# A nanobody against a bacterial CHC2-type zinc finger protein

The surface covered by this nanobody was a largely helical patch on a bacterial zinc finger CHC2-type domain-containing protein, where aromatic and aliphatic side chains lay among charged ones. Nothing was measured: all structures and binding outcomes here are computational predictions.

Target sequence: MNEIDLQKLDRTSPIIQVAIELGIKVQGNMAQCFRNAGHPTADATMTLFFDIARNAFFCKTCREVGGSVIDLVSQYRNLSREEAIAWLAHRSEFDMLMRDRYHGKGRKKR

Starting nanobody (VHH): DVQLVESGGGLVQPGGSLRLSCAASESIFRNYPMAWYRQGPGEQRELVAVIYNEETTKYADSVKGRFTISRDNAKNMVYLLMSNLRPEDTAVYYCNRGTSAPWGQGTQVTVSS

In silico complex, binder last:
Amino acid sequence: MNEIDLQKLDRTSPIIQVAIELGIKVQGNMAQCFRNAGHPTADATMTLFFDIARNAFFCKTCREVGGSVIDLVSQYRNLSREEAIAWLAHRSEFDMLMRDRYHGKGRKKR
Amino acid sequence: DVQLVESGGGLVQPGGSLRLSCAASESIFRNYPMAWYRQGPGEQRELVAVIYNEETTKYADSVKGRFTISRDNAKNMVYLLMSNLRPEDTAVYYCNRGTSAPWGQGTQVTVSS
């Protein structure tokens, strides 16, 4: 995938929305880190931060946890980079297909 | 590489209900979003419902409030519960993890007027 295709994928993959779709319990722009190594036992502290402007994330405790939205999918699901790109392409396709078919038909819900 | 088998389709009267099932080989469903698509006569295949995890779902507006997608990760199953069916829901229904993955045979749903 070339640089332009990756930039388009990034723009169509908002990191908070992707985090929620992955199953991460997001509160505002934070969540509990999903990596055990480097964290105190029974730590429920929200150390995972999402930078919406850069479409990126990091853990303030685990230096290994962080990066692009591609890295989020790869790290959270234990997928290769290529598999994570495919996962994101599929969800972006779902968003596009749902948006293109709709807007005038159904009642709005949250 | 995943084999997908859709089942549960049939002939039903308007207002009726059906539950579709999608069985997969055991290694993949837990970690991928899954979707149901449908293709009516002379139409393009359209996305109907997506399940990203057990709690996060999305629906086409034409089926919101009538269809429910769910999954059972222990059994490698995805389901589509269809209620209040209409003639325009007549289609072959497919499950898949994305349009670039191989398609199953699908299951026919026919809603007679």

Numbering runs sequentially along each chain, without an antibody scheme. At the start, binder P33, A35, L47 and V50 gathered around target F94, while binder E55 and K58 formed salt bridges with target K25 and D95, respectively. Each design was built on and compared with the current lead, initially this sequence.

## 1. N53->Y

Upon N53->Y, the complex was predicted to form far less readily. In CDR2, N53 had hydrogen-bonded to the backbone of target E21, and the variant could not be placed reliably. A ring may fit poorly where a small amide met the main chain.

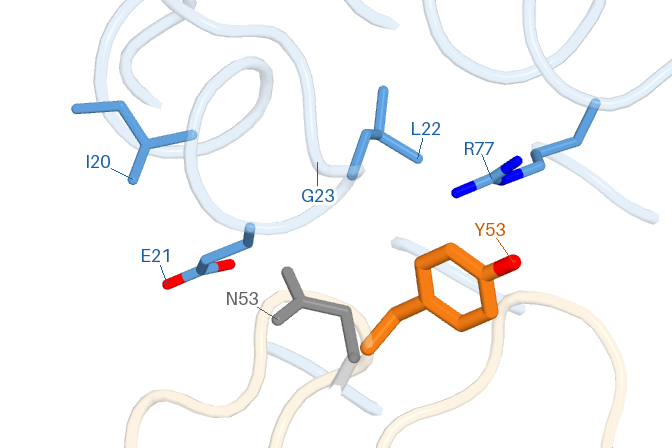
N53->Y, with the old side chain gray, the new one orange, and target I20, E21, L22, G23 and R77 blue. Only one of the repeated predictions is pictured each time, with dashes for its possible hydrogen bonds; the text goes by what most predictions agree on, which may be fewer bonds.

## 2. Y32->P + V50->G

Predicted affinity following Y32->P + V50->G turned out lower. Y32 in CDR1 had grazed target E83 and W87, and V50 in CDR2 had rested against target F94. No dependable pose emerged. Either proline's backbone constraint or the packing lost with glycine could have been responsible.

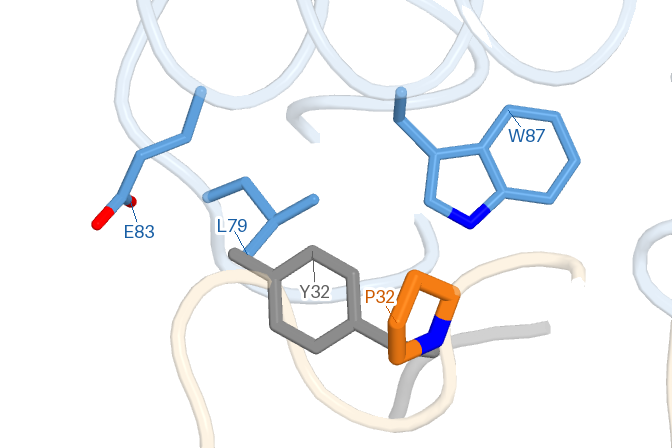
Y32->P beside target L79, E83 and W87.

## 3. N53->V

The model said N53->V greatly weakened the interface, and it left the binding geometry uncertain. Valine is close to asparagine in size, but its side chain cannot hydrogen-bond to the backbone of target E21. Bulk alone therefore seemed an unlikely explanation for this position's sensitivity.

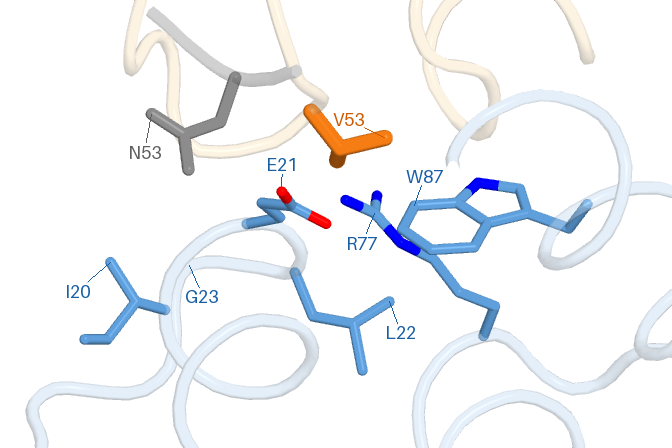
N53->V laid onto the earlier pose, near target I20, E21 and L22.

## 4. G98->E

Upon G98->E, the modelled complex formed much less readily. G98 in CDR3 had only brushed target H90, and the variant had no settled placement. The site may lack room for a charged side chain, or the loop may need glycine's flexibility.

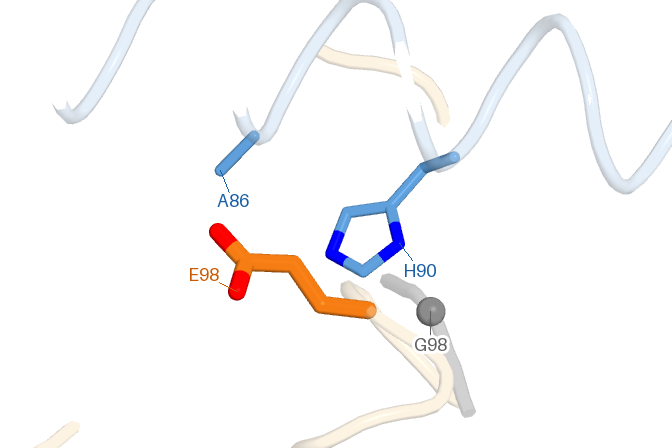
G98->E laid onto the earlier pose, with target A86 and H90.

## 5. Y52->W

Computed affinity following Y52->W came out lower. Y52 in CDR2 had lain against target E21 and R91. The larger indole perhaps fitted that space less well, although the new pose was too uncertain to tell.

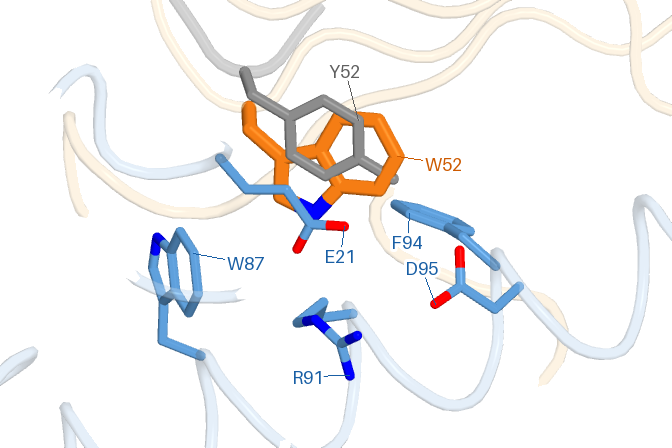
Y52->W among target E21, W87, R91, F94 and D95.

## 6. P33->V + T99->R

According to the model, P33->V + T99->R weakened the interface. P33 in CDR1 had sat against target W87 and F94, while T99 in CDR3 had hydrogen-bonded to target E93. With two loops changed and no trustworthy pose, this design alone could not assign the loss to either substitution.

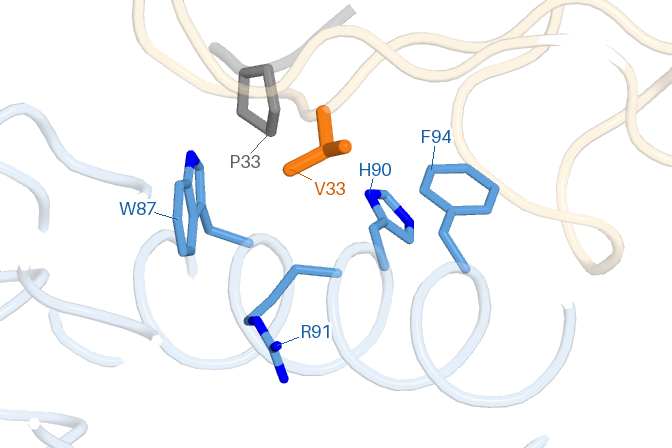
P33->V facing target W87, H90, R91 and F94.

## 7. Y52->F + G98->P

Upon Y52->F + G98->P, the complex was expected to form less readily. The ring beside target E21 and R91 lost its hydroxyl, and the glycine near target H90 became a rigid proline. The docking was unresolved, and the two effects could not be separated.

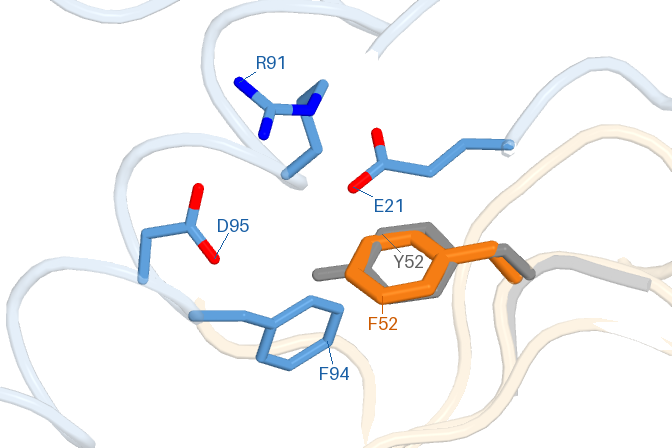
Y52->F near target E21, R91, F94 and D95.

## 8. I28->L + N31->E

Predicted affinity following I28->L + N31->E, both in CDR1, turned out higher. Binder I28 had made no stable contact, whereas L28 lightly touched target E83. Binder N31 had skimmed target R77 and W87; E31 formed a salt bridge with R77, packed against target L79 and made a backbone hydrogen bond to W87.

A carboxylate suits a neighbouring arginine, but the substitutions arrived together, so the contacts alone could not apportion the gain. Both were carried forward in what became the current lead.

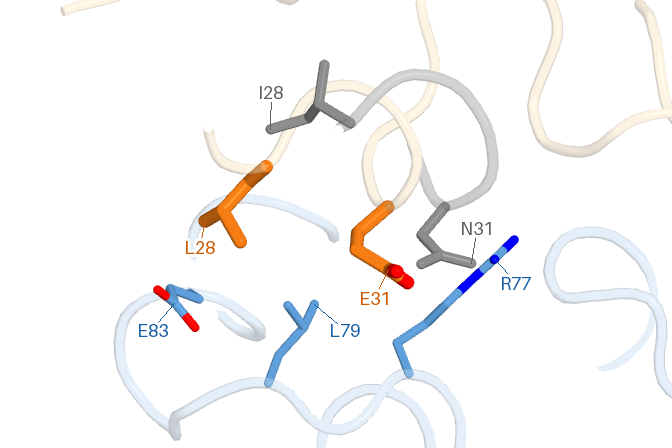
I28->L + N31->E with target R77, L79 and E83.

## 9. S100->G

The model indicated that S100->G weakened the interface. This CDR3 position lost its glancing contact with target H90, and binder Y32 no longer packed against target A86. A looser CDR3 may have unsettled the neighbouring loop.

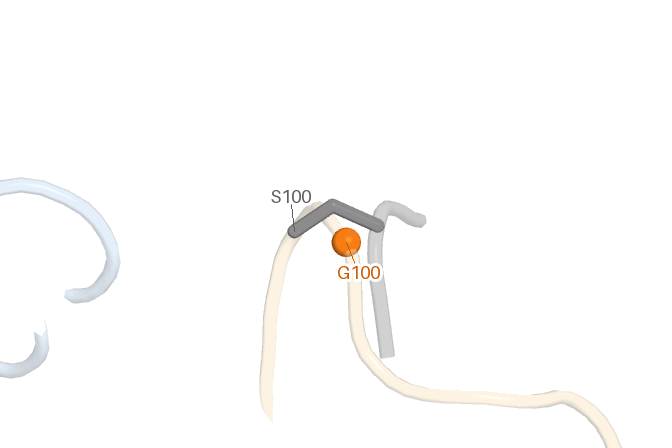
S100->G, with the old binder laid onto the new pose and no target residue near enough to draw.

## 10. E31->N

Upon E31->N, the complex was predicted to form about as readily. The restored asparagine packed against target L79, but lacked the salt bridge to R77 and the backbone hydrogen bond to W87. Those bonds thus appeared dispensable, hinting that binder L28 mattered more than its sparse contacts explained. The current lead kept E31.

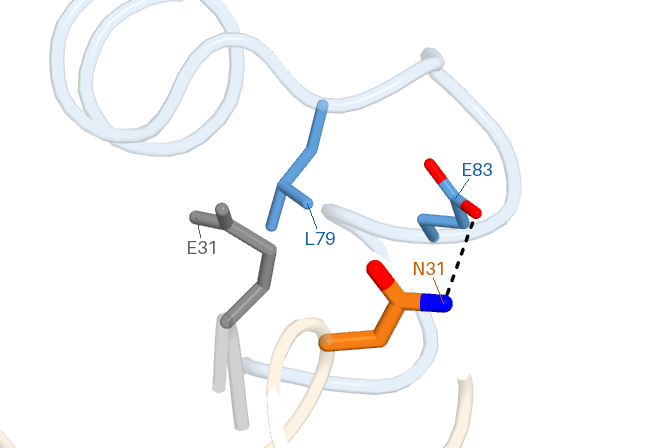
E31->N near target L79 and E83, with the old binder laid onto the new pose.

## 11. P33->D

Modelled affinity following P33->D was far lower. Proline had offered a nonpolar ring to target W87 and F94, and the variant found no convincing pose. Burying a carboxylate against those aromatics would probably cost hydration with little in return.

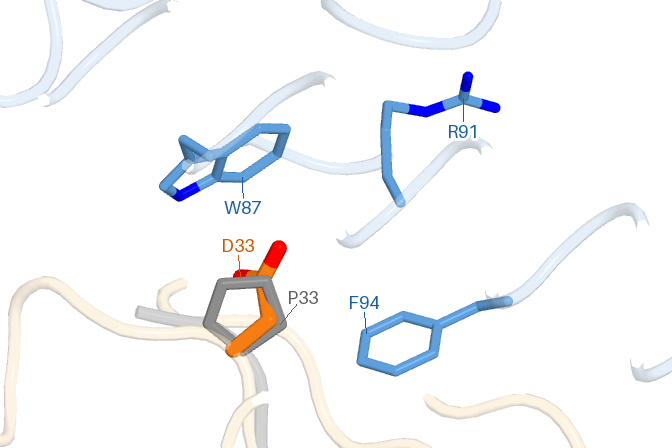
P33->D laid onto the earlier pose, against target W87, R91 and F94.

## 12. P33->I + Y52->H

The model said P33->I + Y52->H severely weakened the interface. In the current lead, P33 touched target W87 and F94, and Y52 touched target E21 and F94. The variant could not be positioned with confidence. Changing two neighbours of F94 plausibly disrupted that cluster, though each one's share remained unknown.

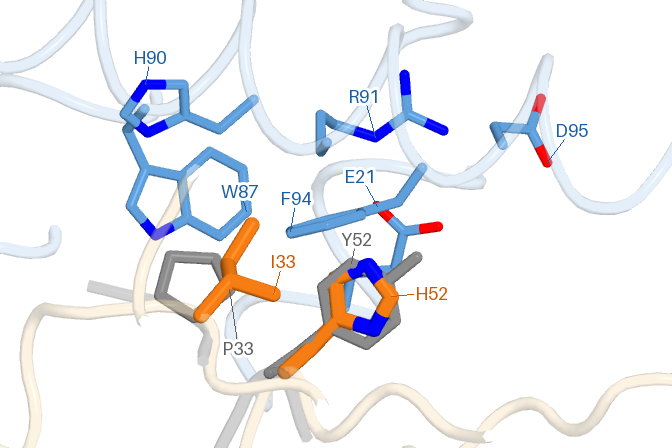
P33->I + Y52->H around target E21, W87, R91 and F94.

## 13. T99->Y

Upon T99->Y, the computed complex formed less readily. Threonine had held target E93 through both backbone and side-chain hydrogen bonds. Tyrosine still leaned on E93 but made neither, suggesting that packing alone was a poor substitute for polar pairing.

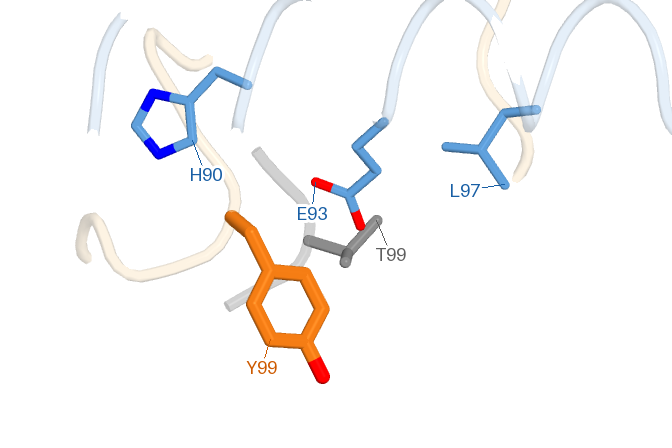
T99->Y beside target H90, E93 and L97.

## 14. Y32->E + A35->K

Expected affinity following Y32->E + A35->K fell sharply. In the current lead, Y32 hydrogen-bonded to the backbone of target E83 and lay across A86, W87 and H90, while A35, also in CDR1, met target F94. No reliable arrangement emerged. Both substitutions put charge at packing sites, and either could have been costly.

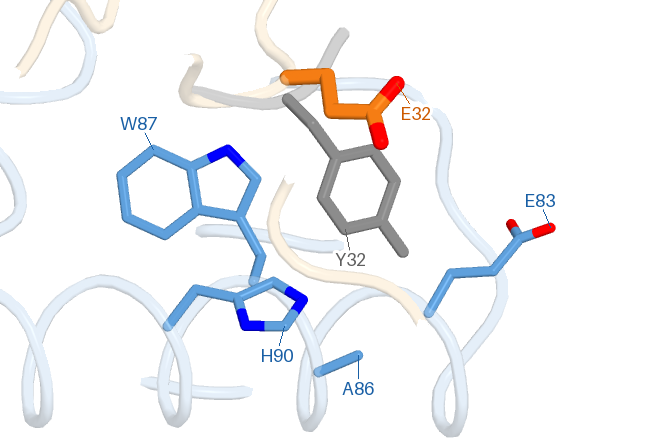
Y32->E laid onto the earlier pose, with target E83, A86, W87 and H90.

## 15. L28->W

In the model, L28->W left the interface about as strong. The faint contact with target E83 disappeared, while binder R30 gained a backbone hydrogen bond to target R77. Tryptophan had no consistent partner, so this peripheral position seemed to tolerate bulk without benefiting. The current lead retained L28.

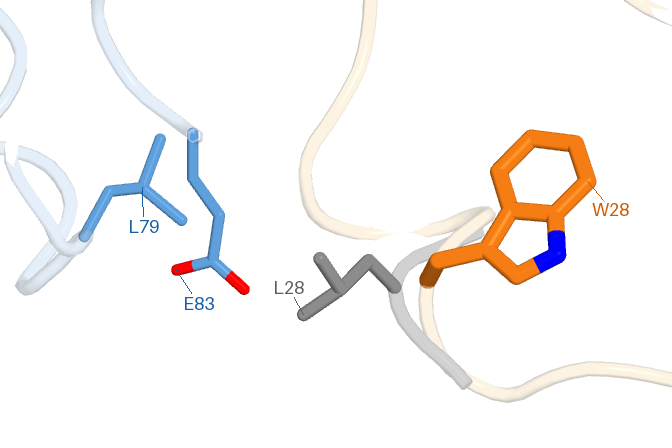
L28->W near target L79 and E83.

## 16. P33->M

Upon P33->M, the complex was predicted to form less readily. Methionine reached target H90 and R91 as well as W87 and F94, but binder Y32 lost its packing against target A86, W87 and H90. The longer side chain apparently gained contacts at its neighbour's expense.

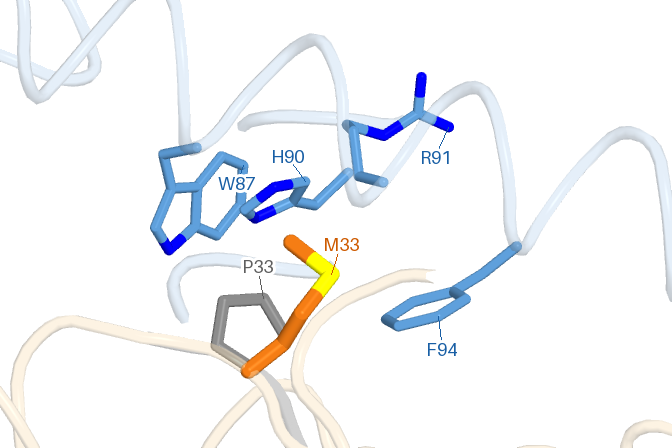
P33->M among target W87, H90, R91 and F94.

## 17. N53->Y

Computed affinity following N53->Y, now alongside binder L28 and E31, again turned out far lower. The asparagine had still been bonded to the backbone of target E21, and its replacement left the pose undetermined. The altered CDR1 seemingly did not relieve the need for that amide.

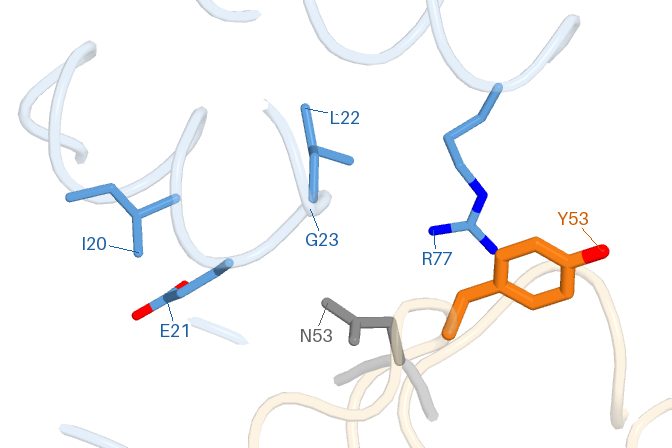
N53->Y beside target I20, E21, L22, G23 and R77.

## 18. T99->R

The model said T99->R strengthened the interface. Arginine kept the backbone hydrogen bond and packing with target E93, replaced threonine's side-chain hydrogen bond with a salt bridge, and reached target L97. Binder P33 lost its contact with target F94, yet this design became the current lead.

Unlike tyrosine, arginine offered a complementary charge on a flexible aliphatic stem, which probably suited the adjacent glutamate and leucine. The result also cast suspicion on P33->V in design 6, although the CDR1 background differed.

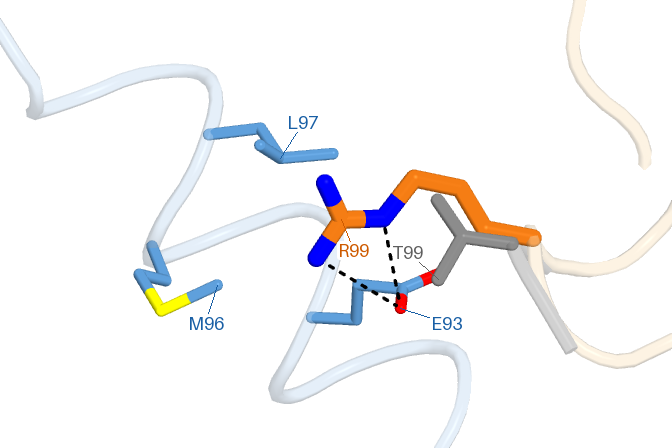
T99->R with target E93, M96 and L97.

## The final design

The best design overall carried I28->L + N31->E + T99->R. It was predicted to bind far better than the starting nanobody, with a confidently modelled interface.

Final sequence: DVQLVESGGGLVQPGGSLRLSCAASESLFREYPMAWYRQGPGEQRELVAVIYNEETTKYADSVKGRFTISRDNAKNMVYLLMSNLRPEDTAVYYCNRGRSAPWGQGTQVTVSS

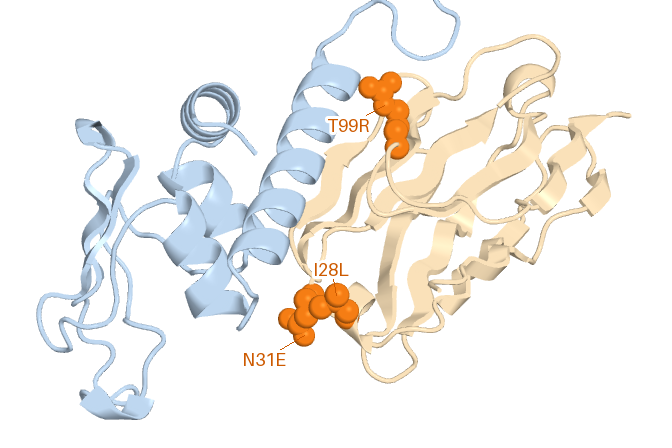
The final complex, with the target pale blue, the binder pale orange and side chains that differ from the start as orange spheres.

## What this target wants from a binder

The predictions favored close, uncharged packing over target W87, H90 and F94. Binder Y32 and P33 covered W87, with Y32 and R97 against H90, while binder A35, L47, V50 and Y52 surrounded F94. Proline at 33 and tyrosine at 52 outperformed the single replacements tried; positions 32, 35 and 50 were changed only in pairs.

Around that core, they favored asparagine at binder 53, bonded to the backbone of target I20 and E21, and arginine at 99, against target E93 and L97. Binder E31, E55 and K58 paired with target R77, K25 and D95, respectively, though asparagine served about as well at 31 and the other two were never varied. Position 28 accepted leucine or tryptophan.

The predictions argued against charge or extra length at binder 33, losing the amide at 53, a larger ring at 52, tyrosine at 99, glutamate at 98 and glycine at 100. They favored added reach where neighbouring packing, particularly that of binder Y32, largely survived.